Designing a minibinder against a DUF3168 domain-containing protein

Target sequence: MTFDEIRIAIESRMVAWDGVPVAYDGAPNGPSVDTAIANQEPWVRLTIQHGDSFVAGLGSEPCVRRPGLIMCQVFTKDNQGSRQAYQIADSLAAHLQFWRTGHLETLASSVQRVGPSEGNYQLNVTTPFRVG

Starting binder, 91 residues: SLLDEFEQVFRMMENVYRKMQAVGAARGPGDEEADRILARYEEEMDDYREIFVALAIRILQNGPGPEQRRVRQLARQLLDMRDDIDRILRQ

The predicted pose of the binder on its target:
Amino acid sequence: MTFDEIRIAIESRMVAWDGVPVAYDGAPNGPSVDTAIANQEPWVRLTIQHGDSFVAGLGSEPCVRRPGLIMCQVFTKDNQGSRQAYQIADSLAAHLQFWRTGHLETLASSVQRVGPSEGNYQLNVTTPFRVG
Amino acid sequence: SLLDEFEQVFRMMENVYRKMQAVGAARGPGDEEADRILARYEEEMDDYREIFVALAIRILQNGPGPEQRRVRQLARQLLDMRDDIDRILRQ
Repeated sequence: MTFDEIRIAIESRMVAWDGVPVAYDGAPNGPSVDTAIANQEPWVRLTIQHGDSFVAGLGSEPCVRRPGLIMCQVFTKDNQGSRQAYQIADSLAAHLQFWRTGHLETLASSVQRVGPSEGNYQLNVTTPFRVG
Repeated sequence: SLLDEFEQVFRMMENVYRKMQAVGAARGPGDEEADRILARYEEEMDDYREIFVALAIRILQNGPGPEQRRVRQLARQLLDMRDDIDRILRQ
């Protein structure tokens, strides 16, 4: 799978998620995300982080393995506790982890607590993937 | 409308999927011709999926609630379709 095919696979899965407004990397936020930010309602930013590619197997056509990470930054209103952020994180994890399509496979999601940041409470939900 | 375009792309993907199901059902072990046909359909599906994702993001970010719900509904159907295609291509 090419890097663009990986992007398409992950984004096509993410658009099926029935949660809060999602900001996609490199695209305008649009009114849904802008309204959530303005009203201090929950929203998520999706980014894809690629690791170093490496070769597996030696032949006339080498197999390339591409590890990476599906990064979901969860933003909720600061000073209201963390329950809503963790509920969103659980929903994202259930949607993204242990998923397989074509040569792409995702592993168990993890949560990293960022906490208060620029008027938001933030969690990072990270879902490792492997291609190849 | 943008939703009409999105639904039309989904119907084109359903048509390709039905063709892949038919080839998969007729495929025997080591059928290299069926494998080539399925690979061609997978390429066509990938082209439609690019358009599908682009339209879905635009509607989810810019459209009213009922249209957003329709996009999510069809996106879930696409995930089910994709799971079956992956099974066909694996065997």

All structures and binding changes described here are computer predictions, not laboratory measurements.

1. What happens when the binder changes from Q to K at position 68, R to M at 72, R to K at 76 and D to S at 86? In the starting design, Q68 hydrogen-bonds to target S32, R72 forms a salt bridge with target D18, R76 grazes target A16 and D18, and D86 hydrogen-bonds to target T101 and G102. Result: predicted affinity decreases sharply, and the binder cannot be placed reliably. Disturbing several polar contacts at once may be the cause, though no single mutation can be blamed. The starting design stays.

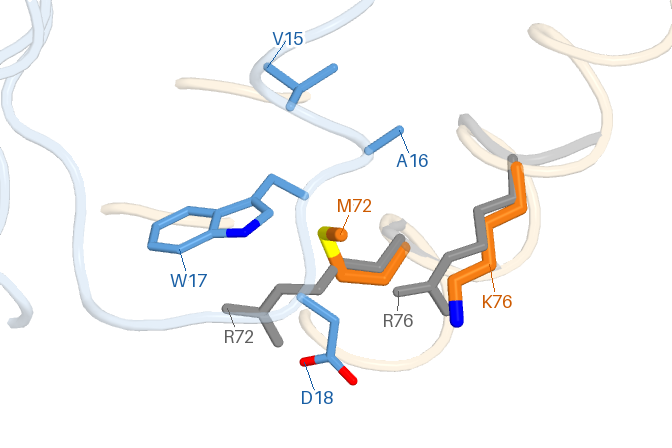
R to M at 72 and R to K at 76, overlaid on the earlier pose near target V15 to D18, with old side chains gray, new ones orange and target residues blue. These views use one predicted model apiece and draw its polar contacts as dashes; the text goes by what most predictions agree on, which may be fewer bonds.

2. How does the binder respond to R to L at position 49 and R to M at 82? R49, on its second helix, rests against target I8 and S12, while R82, on its third, only brushes target T101. Result: the modelled interface improves, and both mutations are carried forward. L49 keeps the contact with I8, and M82 makes no lasting target contact. Leucine plausibly suits the hydrophobic I8 better than a charged arginine does, but the two mutations are not tested separately.

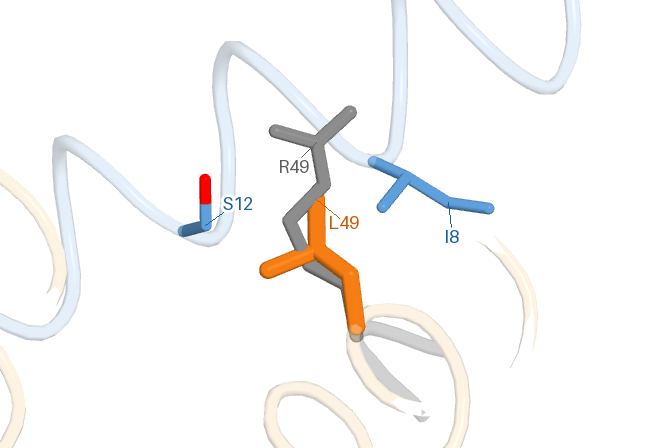
R to L at 49, with target I8 and S12.

3. What about L to V at position 49, where the leucine lies against target I8? Result: this candidate is disfavored by the calculation, so leucine stays. Valine still touches I8, but binder L60 loses its backbone hydrogen bond to target S32. The shorter, beta-branched valine may fit the spot less well, and it is also a poorer helix former.

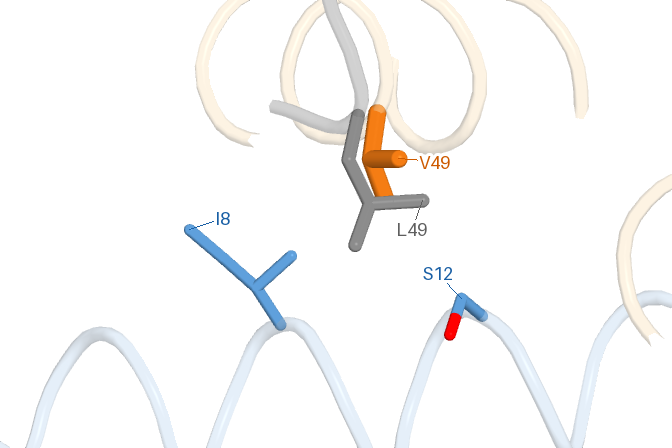
L to V at 49, with target I8 and S12.

4. What follows from L to T at position 49, V to D at 53, G to L at 63 and A to F at 75? L49 contacts target I8, V53 contacts target E11 and S12, the loop residue G63 skims target S32, and A75 sits against target V15 and A16. Result: the modelled interface deteriorates severely, with no dependable binding pose, and the candidate is dropped. Aspartate could repel E11 and phenylalanine could crowd V15 and A16, but these effects cannot be separated.

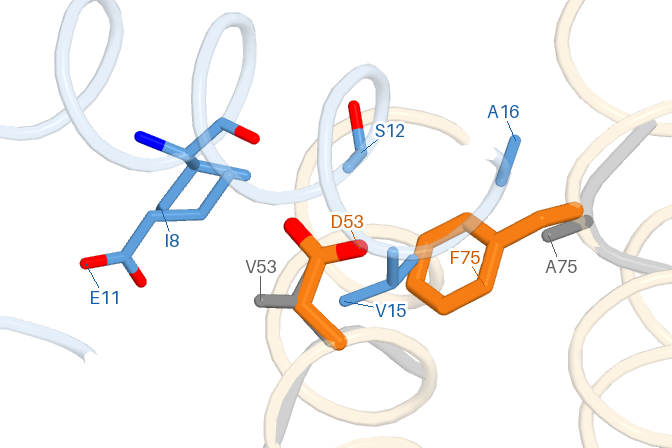
V to D at 53 and A to F at 75, overlaid on the earlier pose with target I8, E11, S12, V15 and A16.

5. How does I to H at position 57 fare? The isoleucine packs against Y24, on a strand of the target. Result: predicted affinity decreases greatly, and the complex becomes uncertain. Histidine is flatter and more polar, so it probably cannot reproduce isoleucine's hydrophobic fit against the tyrosine. I57 is kept.

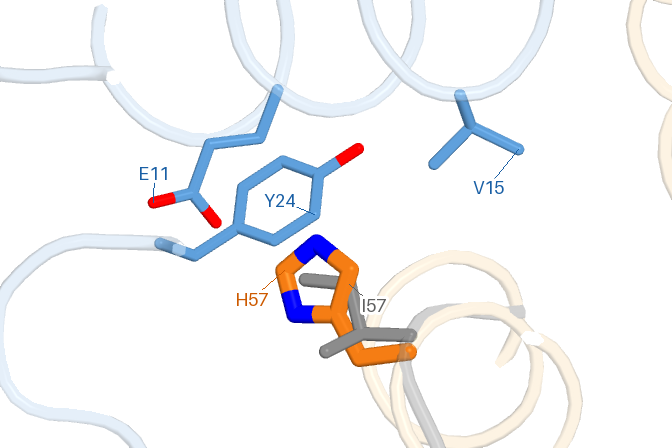
I to H at 57, with target E11, V15 and Y24.

6. What do E to R at position 50 and Q to V at 61 do together? E50 touches target I8 and lies near the like-charged target D4. Q61 hydrogen-bonds to the backbone of target P28 and, through its own backbone, to target S32. Result: the calculation strongly disfavors the pair, and neither is adopted. R50 forms salt bridges with target D4 and E5, but V61 only grazes the target from P28 to S32, and binder L60 also loses its bond to S32. The lost hydrogen bonds may outweigh the new charge pairing.

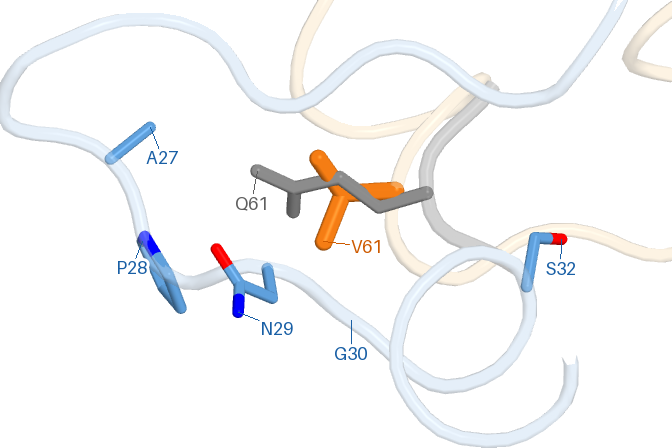
Q to V at 61, with target A27 to G30 and S32.

7. What is the effect of R to E at position 72? The arginine lies against D18, in a target loop, and forms a salt bridge with it. Result: predicted affinity decreases steeply, and no trustworthy pose emerges. The mutation swaps an attractive charge pair for neighboring negative charges, so repulsion is the likely reason. The best design so far is unchanged.

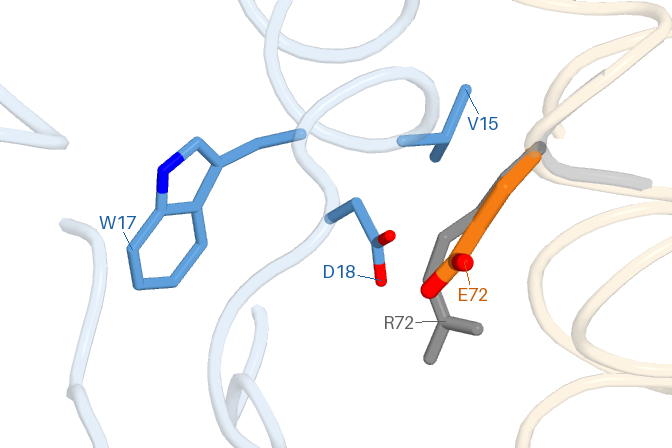
R to E at 72, overlaid on the earlier pose with target V15, W17 and D18.

8. How does the interface take L to Y at position 60? The leucine side chain rests on target V15, and its backbone hydrogen-bonds to target S32. Result: the modelled interface deteriorates badly, leaving the binder's position unresolved. A large, rigid ring may not fit beside V15 while the backbone stays within reach of S32. Tyrosine is not adopted.

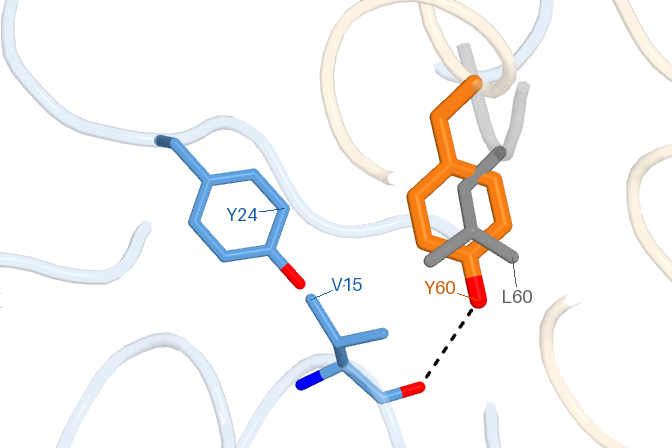
L to Y at 60, with target V15 and Y24.

9. And L to M at position 60, together with R to E at 90? L60 contacts target V15 and S32 as before, while R90 has no regular partner on the target. Result: this candidate is heavily disfavored by the calculation, yields no reliable pose and is set aside. The contacts do not explain so large a loss from a mild substitution and a charge reversal at a noncontacting position.

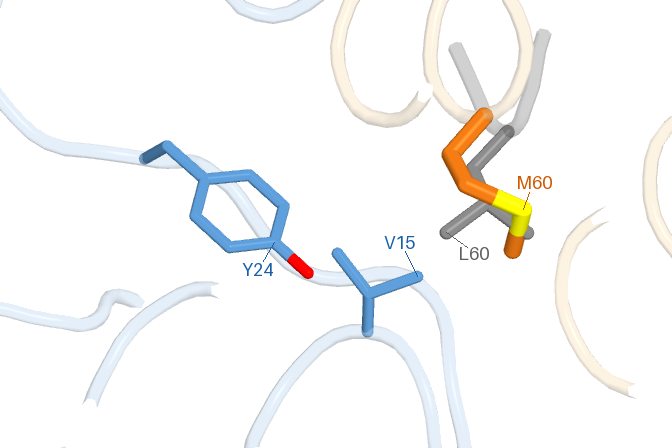
L to M at 60, with target V15 and Y24.

10. What comes of L to Q at position 79? This leucine, on the binder's third helix, lies against target R13 and A16. Result: predicted affinity increases, making this candidate the best design so far. Q79 still rests on R13, and now hydrogen-bonds to it and to the backbone of target S12. The amide probably suits this polar patch because it supplies bonds that leucine cannot. The gain comes even though binder R72 loses its salt bridge with target D18.

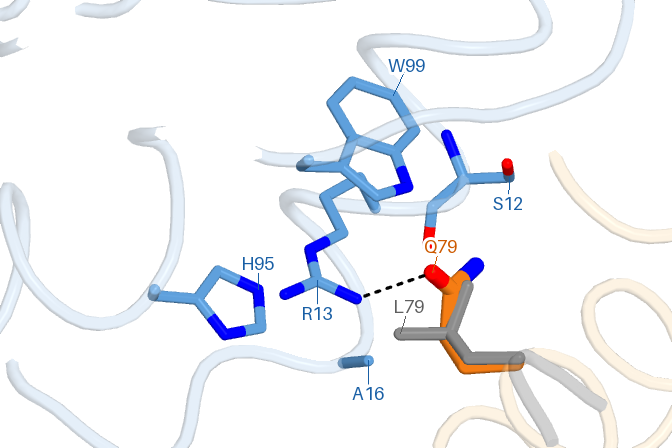
L to Q at 79, with target S12, R13, A16, H95 and W99.

11. What happens with M to F at position 45, L to Q at 60, R to T at 72 and R to Q at 76? M45 makes no consistent target contact, L60 engages target V15 and S32, R72 leans on target D18, and R76 lightly touches target A16 and D18. Result: the candidate is favored by the calculation, and all four mutations are carried forward. Q60 keeps leucine's contacts and adds a hydrogen bond to the backbone of V15. Q76 packs against A16 and bonds to its backbone. T72 still touches D18, F45 stays clear of the target, and binder I57 now also reaches V15. The new backbone bonds are a plausible source of the gain, although no mutation is isolated.

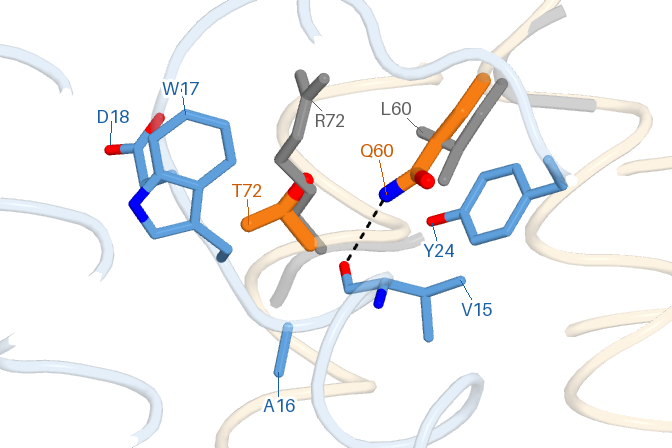
L to Q at 60 and R to T at 72, with target V15 to D18 and Y24.

12. How do E to R at position 50 and Q to L at 60 compare? E50 touches target I8 and forms a salt bridge with target R7, close to target D4. Q60 packs on target V15 and hydrogen-bonds to V15 and S32. Result: predicted affinity is about the same, and the best design so far stands. R50 pairs with D4 instead of R7, while L60 keeps only its packing on V15. Either both changes are nearly neutral or they offset each other. Since R50 is tolerated here, V61 becomes the likelier cause of the loss in candidate 6.

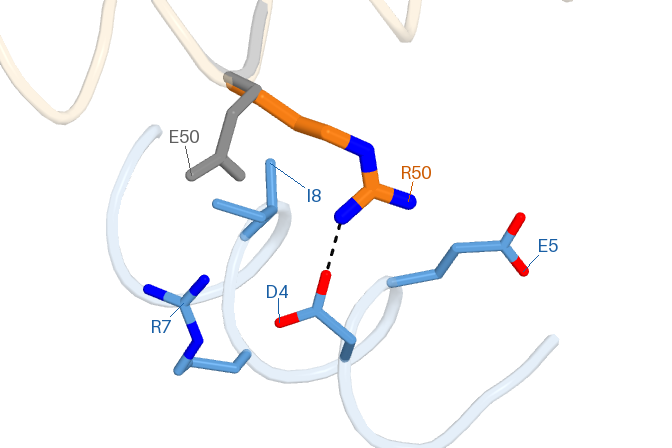
E to R at 50, with target D4, E5, R7 and I8.

13. What does A to N at position 56 bring? The alanine sits directly against target V15. Result: the modelled interface deteriorates drastically, and no convincing complex is found. Asparagine is larger and polar, and probably lacks both room and a hydrogen-bonding partner against the valine side chain. Alanine stays.

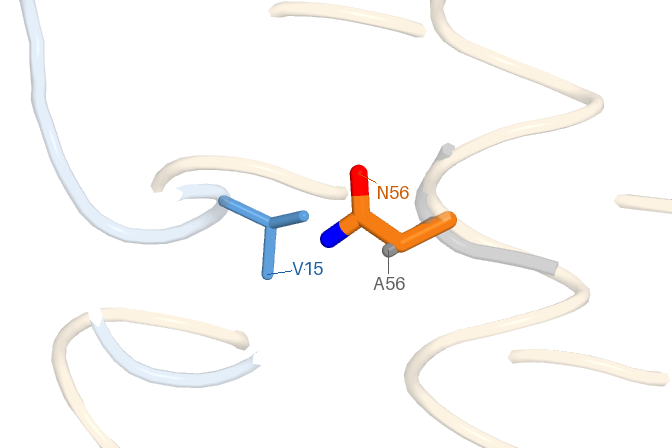
A to N at 56, with target V15.

14. What results from L to Y at position 49, Q to L at 60, Q to R at 76 and Q to E at 79? L49 touches target I8, and the glutamines hydrogen-bond along the same target helix: Q60 to V15, Q76 to A16, and Q79 to S12 and R13. Result: predicted affinity decreases by a wide margin, so none is kept. Y49 adds a hydrogen bond to S12, R76 retains the bond to A16, and E79 forms a salt bridge with R13. However, the bonds from positions 60 and 79 to the target backbone disappear, as does the salt bridge from binder E50 to target R7. These losses may outweigh the additions.

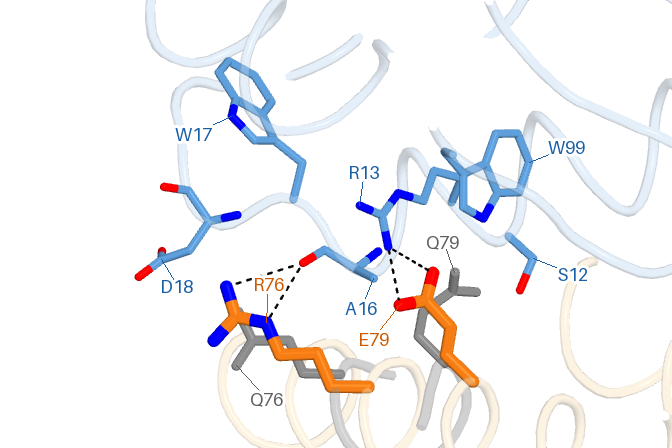
Q to E at 79 and Q to R at 76, with target S12, R13, A16 to D18 and W99.

15. How does the binder handle I to W at position 57, Q to I at 61, A to L at 75 and Q to I at 76? I57 contacts target V15 and Y24, Q61 engages target P28, G30 and S32, A75 lies against target V15 and A16, and Q76 bonds to A16. Result: the calculation strongly disfavors this candidate, which has no well-defined pose and is discarded. Added bulk at 57 and 75 could cause crowding, and isoleucine cannot make glutamine's side-chain hydrogen bonds. Any of these could contribute.

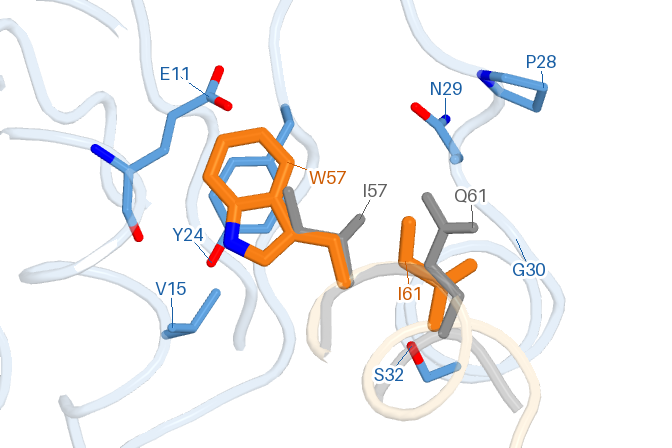
Q to I at 61 and I to W at 57, overlaid on the earlier pose with target E11, V15, Y24, P28 to G30 and S32.

16. What about I to L at position 57 with Q to H at 76? I57 touches both target V15 and Y24, and Q76 rests on target A16 and bonds to its backbone. Result: the modelled interface deteriorates greatly, and the earlier residues remain. L57 keeps Y24 but loses V15, H76 hardly reaches A16, and binder Q60 loses its hydrogen bond to V15. Side-chain shape seems to matter here, though each mutation's share is unknown.

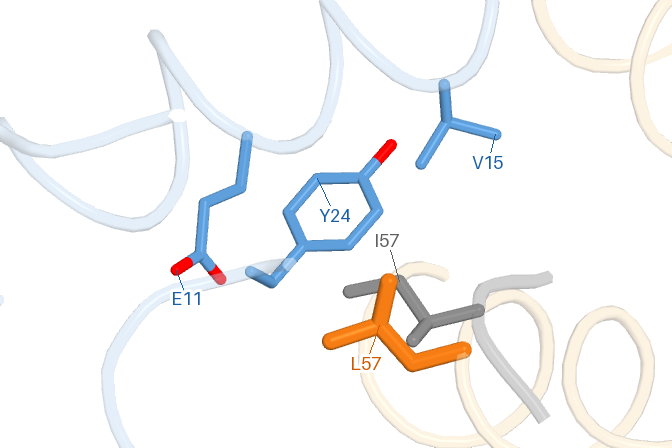
I to L at 57, with target E11, V15 and Y24.

17. What follows I to A at position 57 and Q to P at 79? I57 packs against target V15 and Y24, while Q79 hydrogen-bonds to target S12 and R13. Result: a large decrease in predicted affinity rules the pair out, and the pose is uncertain. Alanine may leave a hydrophobic gap, while proline removes the amide and could distort the binder's third helix.

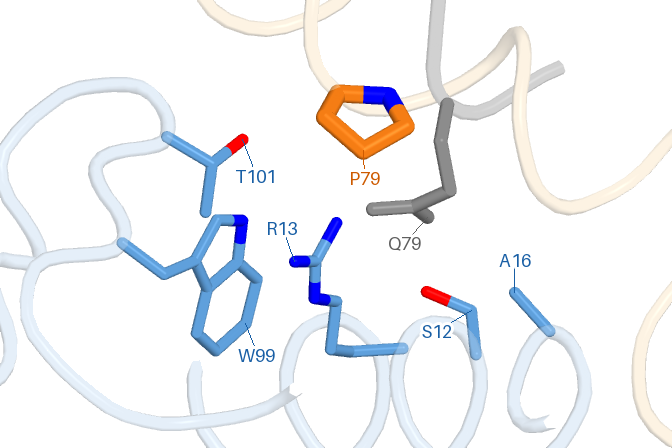
Q to P at 79, with target S12, R13, A16, W99 and T101.

18. How do E to P at position 33, I to T at 37, E to N at 42 and Q to N at 61 fare? The first three have no persistent target contact, while Q61 touches target G30 and hydrogen-bonds to target P28 and S32. Result: the modelled interface is about as good as before, and the candidate is not adopted. The first three positions remain out of contact. N61 loses P28 and G30 but keeps the backbone-to-backbone bond with S32, which suggests that this bond matters more than the side chain's reach.

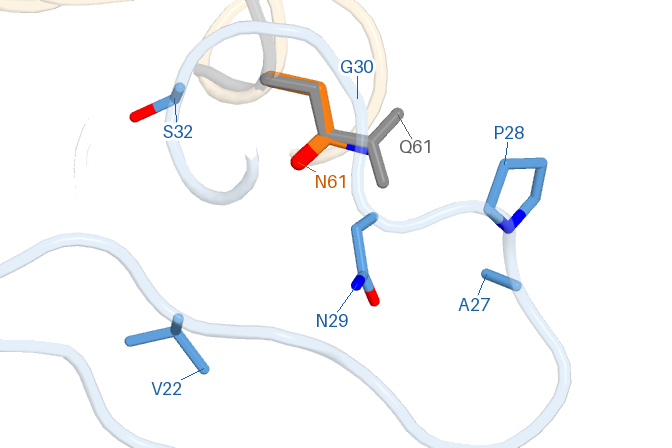
Q to N at 61, with target V22, A27 to G30 and S32.

The best design overall is candidate 11. It carries F45, L49, Q60, T72, Q76, Q79 and M82, and has a confidently modelled interface with far higher predicted affinity than the starting design.

Final sequence: SLLDEFEQVFRMMENVYRKMQAVGAARGPGDEEADRILARYEEEFDDYLEIFVALAIRIQQNGPGPEQRRVTQLAQQLQDMMDDIDRILRQ

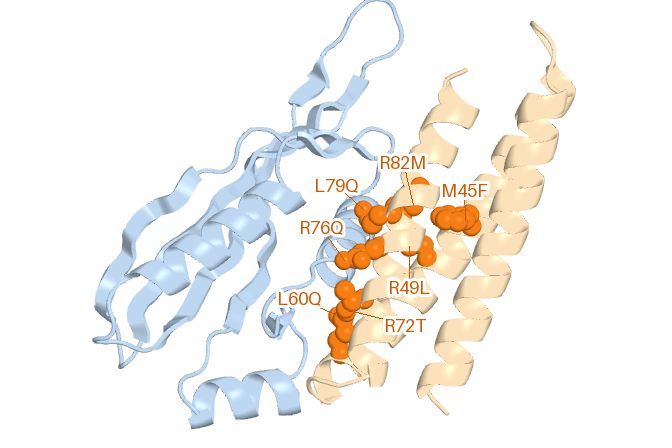
The final complex, with the target pale blue, the binder pale orange and side chains that differ from the start as orange spheres.

What does this target want from a binder? The predictions favor compact hydrophobic side chains along the binder's second helix: L49 against target I8, V53 against target E11 and S12, A56 against target V15, and I57 against target V15 and Y24. On the third helix, A75 adds close packing on target V15 and A16.

Around this core, they favor neutral amides that can bond to the target backbone. Q79, beside target S12 and R13, has the clearest support. Q60 and Q76, bonding to target V15 and A16, were favored as part of a group. Position 61 appears to accept glutamine or asparagine, with its backbone bonded to target S32. Position 50 appears to accept either charge, pairing with target R7 or D4. Position 72 needs no salt bridge to target D18, and D86 holds the edge of the site at target T101 and G102.

The predictions argue against valine at binder position 49, asparagine at 56, histidine at 57, tyrosine at 60 and glutamate at 72. Every other replacement of I57 also fared poorly, though always alongside other mutations. New salt bridges did not rescue the predicted affinity of candidates 6 and 14, so the calculations favor preserving close packing and backbone hydrogen bonds before adding charge pairs.